Redesigning a nanobody against a DUF596 domain-containing protein

A phenylalanine on one of the target's helices, cradled by the framework of a nanobody, was the landmark of this binding site. The target was a DUF596 domain-containing protein from Pseudomonadota, and the binder was a nanobody of 123 residues. Every structure and effect described here came from a model's prediction of the interface, and nothing was measured.

The target sequence was: MLTQEQIDFIYEDLIHAFDFLWFNIGHAYGMYAAQTDKDSFAERKNDFLFLLGKLLDEGKLKLAKKGKFLSGTTTELVEMFRKSFPDSDEAVDLGGAGIWFFTDECPAGAVWVFKEEGENEQGEKNEDCYLWT

The starting nanobody was: AVQLQASGGGFVQPGGSLRLSCAASGFTVSDWVNGWFRQAPGKEREFVSAIAAGSDSTYYADSVKGRFTISRDNSKNTVYLQMNSLRAEDTATYYCAAFNTDYDSPEYKFWYWGQGTQVTVSS

This is the structural model for those sequences.
Amino acid sequence: MLTQEQIDFIYEDLIHAFDFLWFNIGHAYGMYAAQTDKDSFAERKNDFLFLLGKLLDEGKLKLAKKGKFLSGTTTELVEMFRKSFPDSDEAVDLGGAGIWFFTDECPAGAVWVFKEEGENEQGEKNEDCYLWT
Amino acid sequence: AVQLQASGGGFVQPGGSLRLSCAASGFTVSDWVNGWFRQAPGKEREFVSAIAAGSDSTYYADSVKGRFTISRDNSKNTVYLQMNSLRAEDTATYYCAAFNTDYDSPEYKFWYWGQGTQVTVSS
Repeated sequence: MLTQEQIDFIYEDLIHAFDFLWFNIGHAYGMYAAQTDKDSFAERKNDFLFLLGKLLDEGKLKLAKKGKFLSGTTTELVEMFRKSFPDSDEAVDLGGAGIWFFTDECPAGAVWVFKEEGENEQGEKNEDCYLWT
Repeated sequence: AVQLQASGGGFVQPGGSLRLSCAASGFTVSDWVNGWFRQAPGKEREFVSAIAAGSDSTYYADSVKGRFTISRDNSKNTVYLQMNSLRAEDTATYYCAAFNTDYDSPEYKFWYWGQGTQVTVSS
């Protein structure tokens, strides 16, 4: 389970594909990418799913596949990931480092949301910007 | 400093071929995992192919198996992607990337990414 300090550190560098989020969680457990640790895997998977839900609820993140945003509640989207998530570090890495996150077996990629502050001249809020990973 | 420079993209008709090159500096390509990824505008980045550190073991996304071949030339410190039988859905910016598998290197950034090269498959 991540501490708030570890979550704050992870939040300093979010705007990457999901492999980077997974590696930063691993780093909080004293791991580097492509290392394996079967004893911590379930906890790290739960931390990933927790942060996924948190980021979705905060509006910092959207999920997309094949160029289309996925719809659903945070609970539905997190459960979709839980069901698809591999059962081991080896299956996440696929001979590299987190390659699974870039394959068709991964249900979605990360789209980071940047909220524009203020209002336009008509008093309307500025539109969000997206970073596709 | 680690640098990766992808090149060789262009316009090609469906069924055509291209060869992408990724020139590396700051590390030896045979010592690292090397990979190709691609991203079209408004879509997520996806895995294409990888070649293992220290061996010639290769891995391919299902969508490119039998059409694409990854290789490296250690004398030129360069990784290649031979793309045959190209389809419109292969249109994307292609990125080469490298990953250091040395566990004595305690960096938290894991993949190093090159600049992309555009591949456009259109009739």

We number residues sequentially along each chain, without an antibody scheme, so that landmark was target F102. Binder F37, R45 and F47 gathered around it, while V33 in CDR1 and Y59 in CDR2 met the target loop at G96 and L94. CDR3 reached across to target F20, F23 and the loop around A33. This was our first working design.

Trial 1. The binder bearing Y103N, K109T and W111H was predicted to engage the target less tightly than the working design, and was set aside. Binder Y103 had lain against target A34 and Q35, hydrogen-bonding to the A34 backbone, and K109 had rested on target F20. Binder W111 had covered target A97 and I99 and bonded to the A97 backbone. The variant could not be placed reliably. Shrinking these side chains may have removed too much surface, but we cannot blame any one of them.

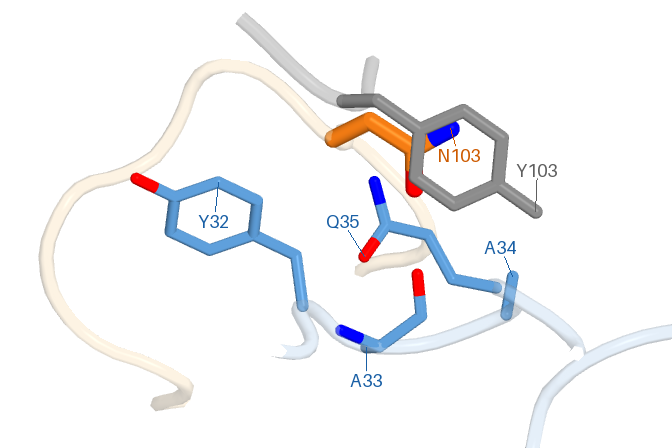
Y103N is shown near target Y32, A33, A34 and Q35, with the old side chain gray, the new one orange and the target residues blue. Dashes in these pictures mark polar contacts in a single prediction; some don't hold up in repeat predictions, and the text doesn't count them.

Trial 2. Against the target, the P106R, K109Y and F110K variant performed better in the prediction, and it became the working design. Binder P106 had only grazed target Y32. The arginine reached target F9 and hydrogen-bonded to its backbone, adding a salt bridge to E12 and a hydrogen bond to N24. Binder Y109 settled among target F20, F23, H27, Y32 and A33, bonding to H27 and the M31 backbone. A ring plausibly suited that aromatic patch better than a charged lysine. Binder position 110 gave up its hold on target F23 and A33, although binder F99 now met F23. The gain belonged to the replacements as a set.

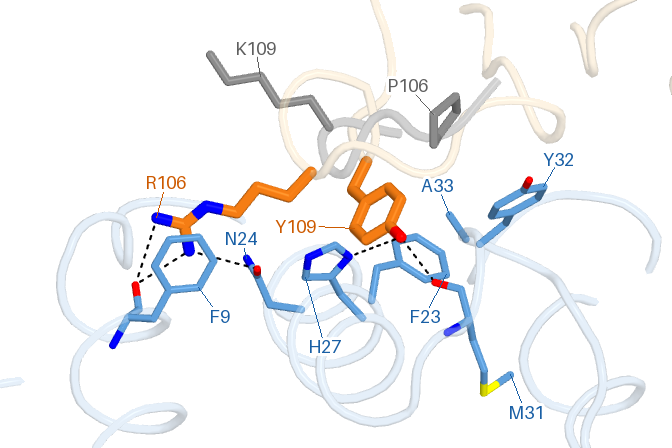
K109Y and P106R are shown with target F9, F23, N24, H27, M31, Y32 and A33.

Trial 3. Relative to the working design, Y59M, T101I and W111L made the nanobody a far poorer predicted binder, and none was kept. Binder Y59 had leaned on target L94 and G95, T101 had skimmed target Y32 through A34, and W111 had held target A97 and I99. No dependable complex emerged. Leucine lacks the ring NH that tryptophan can offer a backbone carbonyl, which was one possible cause.

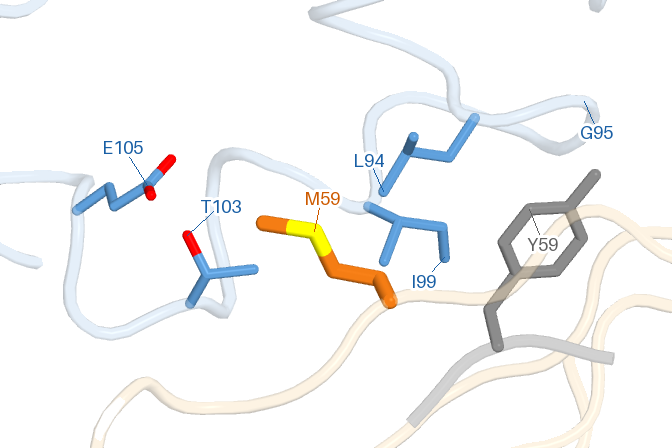
Y59M is shown beside target L94, G95, I99, T103 and E105.

Trial 4. With F99P, T101V and Y109A, the binder was expected to engage the target far less tightly than the working design, which stayed in place. Binder F99 had contacted target F23, A33 and A97, Y109 had filled the aromatic patch, and T101 had made only glancing contact. Again the model found no convincing arrangement. Alanine probably left the patch unfilled, and proline may have distorted the base of CDR3 as well as removing a ring.

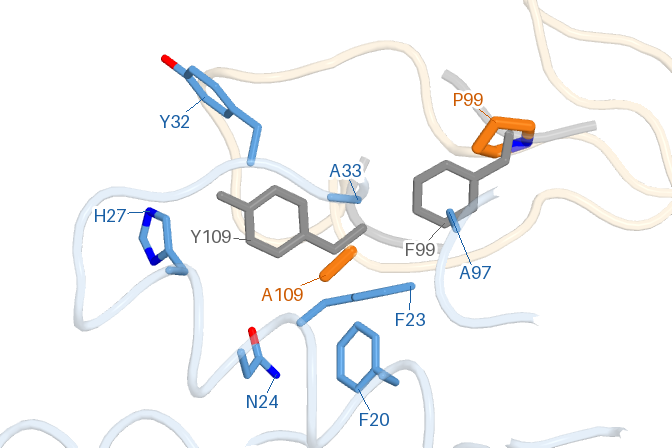
Y109A and F99P are shown among target F20, F23, H27, Y32, A33 and A97.

Trial 5. The F99L, Y103Q and Y109E variant performed worse than the working design in the model and was dropped. Binder L99 kept target F23 and A97 but missed A33, while position 103 brushed target Y32 as before. Binder E109 stayed by target Y32 and A33, bonding to the A33 backbone, but lost F20, F23, H27 and M31. Elsewhere, binder W111 gained a hydrogen bond to target D19, while binder F47 and R106 lost theirs to target F102 and N24. A carboxylate seemed a poor match for such a nonpolar patch, though it was not tested alone.

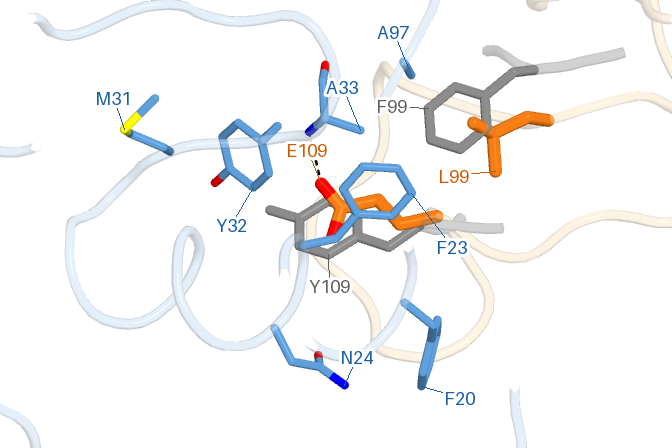
Y109E and F99L are shown with target F20, F23, M31, Y32, A33 and A97.

Trial 6. D104I and Y109M made the nanobody a better predicted binder than the working design, and both were carried forward. Binder I104 stayed against target Y32, as the aspartate had, and its backbone gained a hydrogen bond to target H27. Binder M109 kept contact with target H27, Y32 and A33, but lost F20, F23 and the tyrosine's hydrogen bonds. Those contacts alone did not explain the gain. Removing a charge beside the ring of target Y32 may have helped, as may the flexibility of methionine.

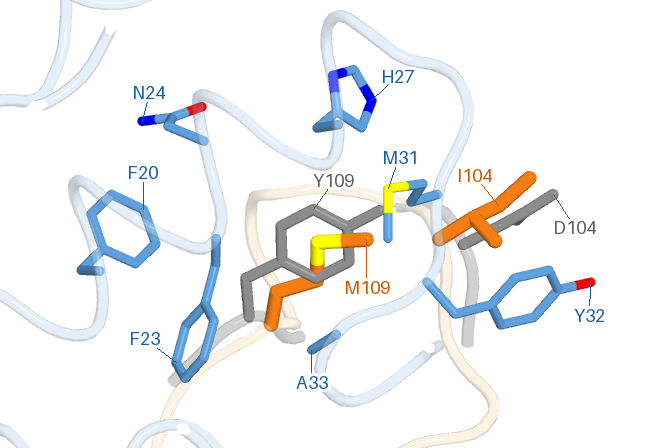
Y109M and D104I are shown with target F20, F23, H27, M31, Y32 and A33.

Trial 7. The binder bearing F99K and R106P was modelled as engaging the target less tightly than the working design, and was not retained. Binder K99 exchanged the ring's packing against target F23, A33 and A97 for a salt bridge to D19 and a hydrogen bond to the A97 backbone. Binder P106 made no lasting contact, where arginine had reached target F9, E12, N24 and H27. The nanobody also shifted, breaking the backbone bond between its F47 and target F102. The new polar contacts apparently did not repay these losses.

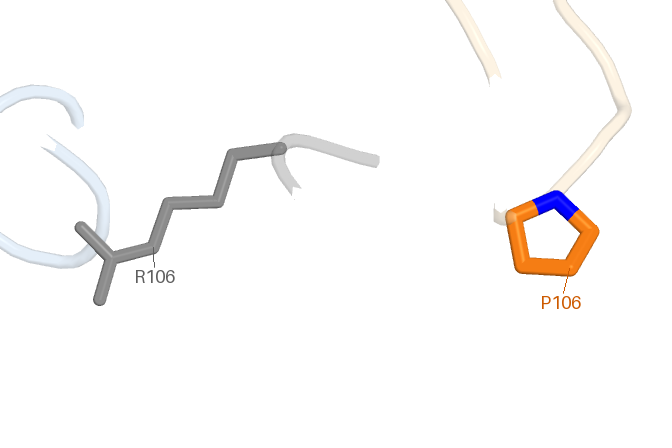
R106P is shown with the old binder laid onto the new pose and no target residue near enough to draw.

Trial 8. Against the target, the D102L and S105Y variant was computed to perform better than the working design, and took its place. Binder position 102 only brushed target Y32 before and after, and position 105 had no consistent partner as either serine or tyrosine. The contacts offered no explanation. An effect on the loop's shape or charge was possible, but that was conjecture.

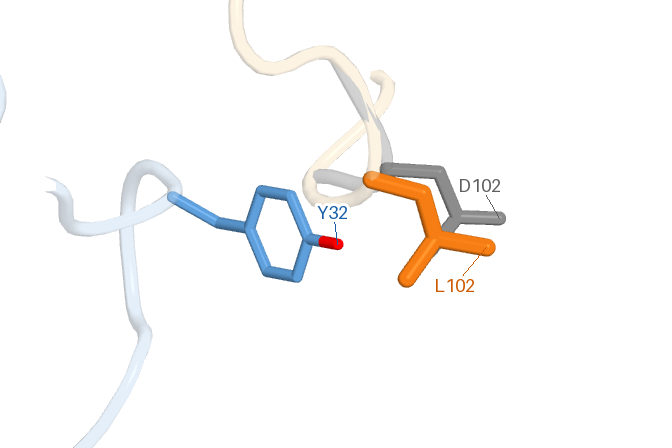
D102L is shown next to target Y32.

Trial 9. Relative to the working design, R106P alone made the nanobody a far poorer predicted binder, so arginine stayed. It had stretched along target F9, F20, N24 and H27, hydrogen-bonding to N24 and the F9 backbone and pairing with E12. Proline retained only packing against F9 and H27. Here we could assign the loss to a single replacement. The likely reason was that proline had neither the reach nor the hydrogen-bond donors to span these helical parts of the target.

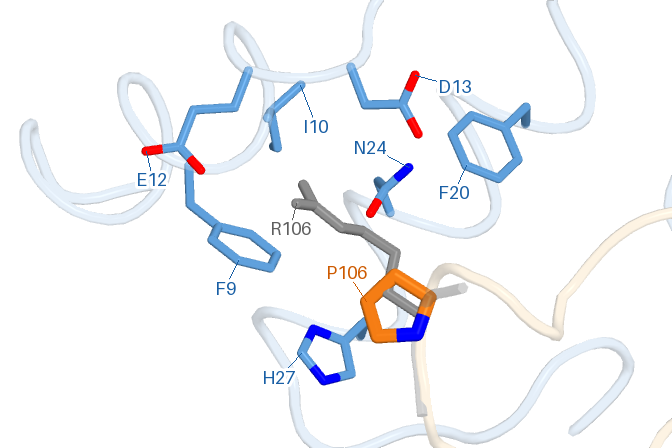
R106P is shown among target F9, E12, D13, F20, N24 and H27.

Trial 10. The binder bearing Y59H and Y103L was predicted to engage the target about as tightly as the working design, which was left unchanged. Binder H59 preserved the contact with target L94 and G95 and added a hydrogen bond to the L94 backbone. Binder L103, like the tyrosine, hardly met target Y32 and A33, although binder L102 now rested on Y32. Both replacements seemed tolerated, and the added hydrogen bond brought no evident net benefit.

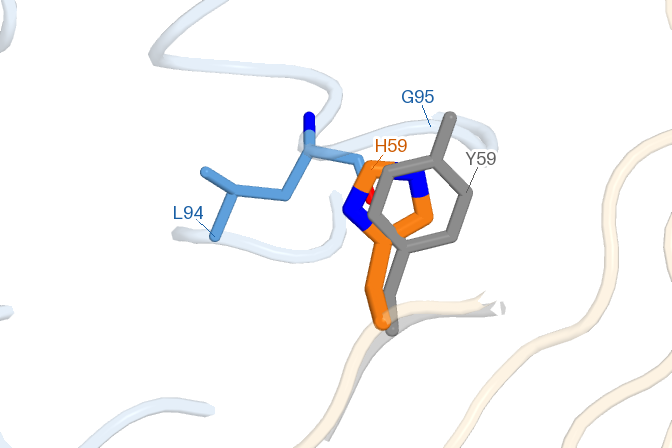
Y59H is shown against target L94 and G95.

Trial 11. The F99K and M109Y variant performed worse than the working design in the prediction and was discarded. Binder K99 again paired with target D19 and bonded to the A97 backbone, but left F23 and A33. Tyrosine at binder 109 gained target F20 and a bond to the M31 backbone while losing Y32. Binder E44 also lost its salt bridge to target K65. Since tyrosine had served in an earlier working design, lysine was the likelier culprit, though this trial could not separate them.

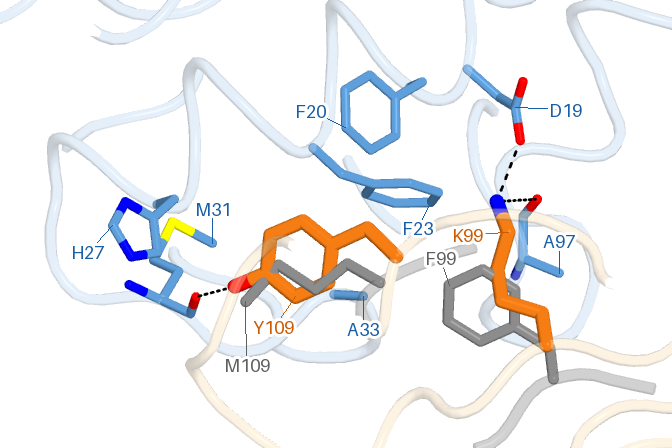
M109Y and F99K are shown with target D19, F20, F23, H27, M31, A33 and A97.

Trial 12. V33N, F99I and W111F made the nanobody a much poorer binder than the working design in the model, and were not kept. Binder V33 had touched target G96, F99 had bridged target F23, A33 and A97, and W111 had lain on target I99 while bonding to the A97 backbone. There was no trustworthy pose from which to read new contacts. Phenylalanine could not supply tryptophan's side-chain hydrogen bond, but the polar asparagine or branched isoleucine could also have been responsible.

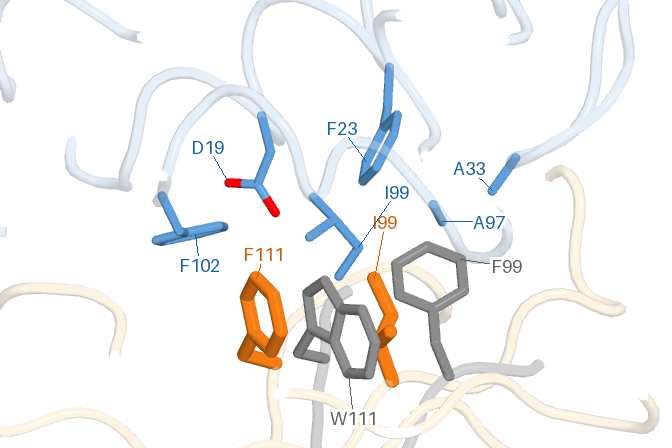
W111F and F99I are shown near target D19, F23, A33, A97, I99 and F102.

Trial 13. With Y59M and W111V, the binder was expected to hold the target far less tightly than the working design, which we therefore retained. Binder M59 kept target L94 and traded G95 for I99. Binder V111 lost target I99 and the bond to A97, and merely grazed D19 and F20. The whole nanobody moved, and its E44 parted from target K65. The methionine was not cleared, but the result fitted the idea that tryptophan helped set the binder's position.

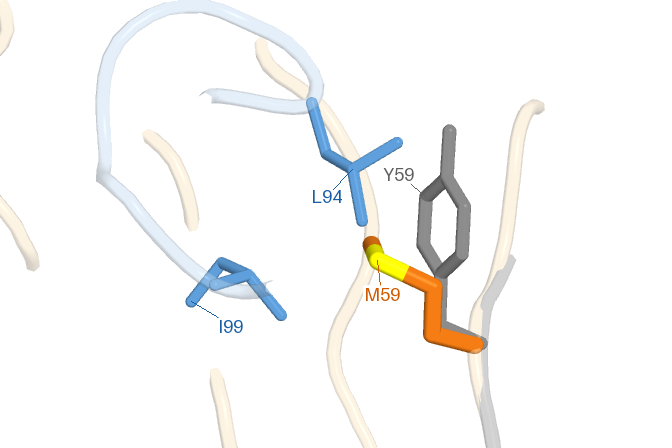
Y59M is shown with target L94 and I99, the old binder laid onto the new pose.

Trial 14. Against the target, the Y103V variant was predicted to perform better than the working design, and succeeded it. The tyrosine had by now only light contact with target Y32 and A33. With valine, the binder's backbone hydrogen-bonded to that of target A33, and binder L102 settled on target Y32. Valine favors an extended backbone, so it may have lined the chains up in a way that leucine had not. The gain came even though binder R106 lost its salt bridge to target E12, suggesting that this pairing was dispensable.

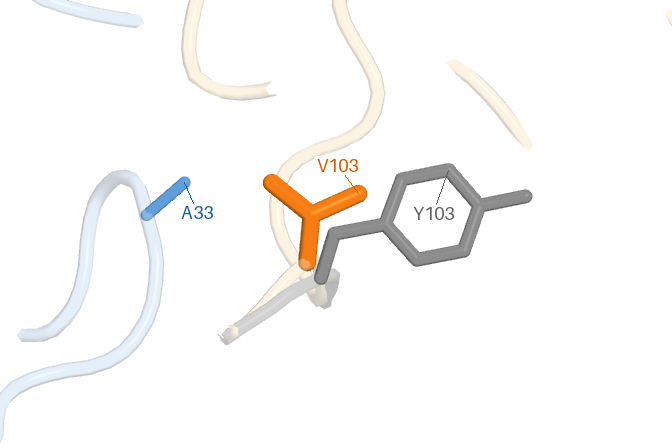
Y103V is shown beside target A33.

Trial 15. Relative to the working design, Y59F, F99M and I104W gave a far poorer predicted binder, and were left behind. Binder F59 sat on target L94 and G95 just as tyrosine had, while M99 kept target F23 and A97 but lost A33. Binder W104 spread over target H27, G30, M31 and Y32, where isoleucine had made little contact. However, binder V103 lost its backbone bond, and M109 lost target F23 and A33. The bulky tryptophan or the missing ring at binder 99 may have unseated CDR3 from around target A33.

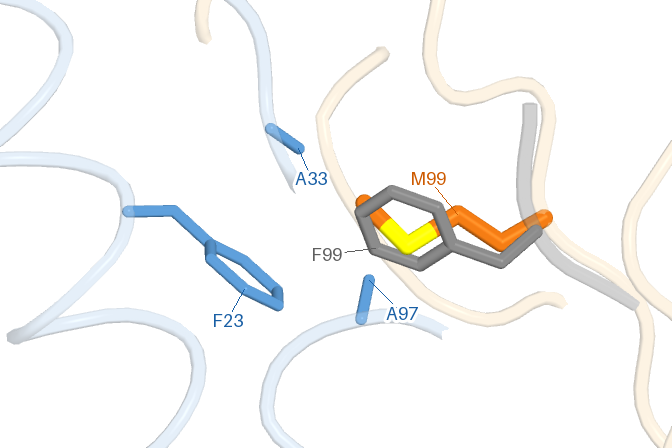
F99M is shown with target F23, A33 and A97.

Trial 16. The binder bearing F99K, L102D and R106P was computed to engage the target far less tightly than the working design, and was rejected. Binder K99 paired with target D19, touched F23 and bonded to the A97 backbone, but lost A33. Binder D102 scarcely met target Y32, on which leucine had rested. Binder P106 still lay against target F9, F20, N24 and H27, but without arginine's hydrogen bonds. A new backbone bond between binder T101 and target A34 did not rescue the design. As in trial 9, packing alone seemed insufficient at binder 106.

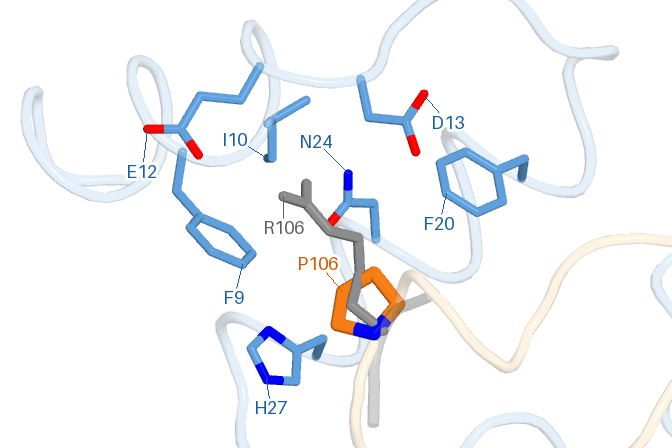
R106P is shown with target F9, I10, E12, F20, N24 and H27.

The best design overall was the one from trial 14, which was predicted to bind far better than the start. It carried D102L, Y103V, D104I, S105Y, P106R, K109M and F110K, all in CDR3.

Its sequence was: AVQLQASGGGFVQPGGSLRLSCAASGFTVSDWVNGWFRQAPGKEREFVSAIAAGSDSTYYADSVKGRFTISRDNSKNTVYLQMNSLRAEDTATYYCAAFNTLVIYREYMKWYWGQGTQVTVSS

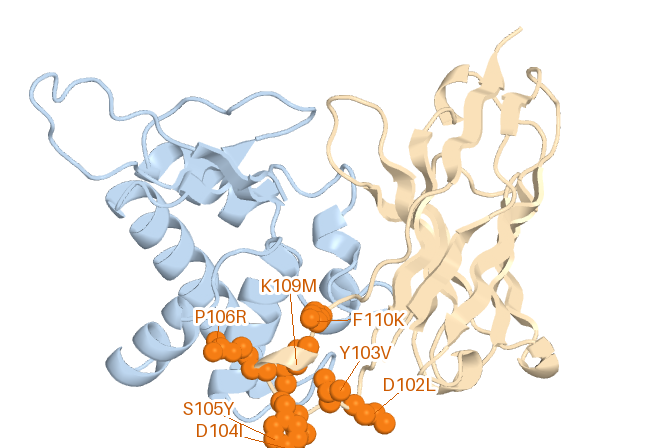
The whole final complex is shown with the target pale blue, the binder pale orange and the side chains that differ from the start as orange spheres.

So what did this target want from a binder? The predictions favored arginine at binder 106, long enough to lie along the helical surface and hydrogen-bond to target F9 and N24. They favored compact valine at binder 103, with its backbone paired to target A33. Single replacements supported both choices. On the weaker evidence of combined replacements, they favored phenylalanine at binder 99 between target F23, A33 and A97, tryptophan at 111 against target A97 and I99, and a sizeable uncharged residue such as methionine at 109. Nonpolar residues at binder 102 and 104, near target Y32, also accompanied gains.

Outside CDR3, binder F37 and F47 held target F102, and binder E44 paired with target K65, though none of these was varied. Binder 59 appeared to accept histidine as well as tyrosine. The predictions went against proline at binder 106, and against designs that shrank W111, replaced F99, or put alanine, threonine or glutamate at 109. In particular, no design that traded the ring of binder F99 for a salt bridge to target D19 came out ahead.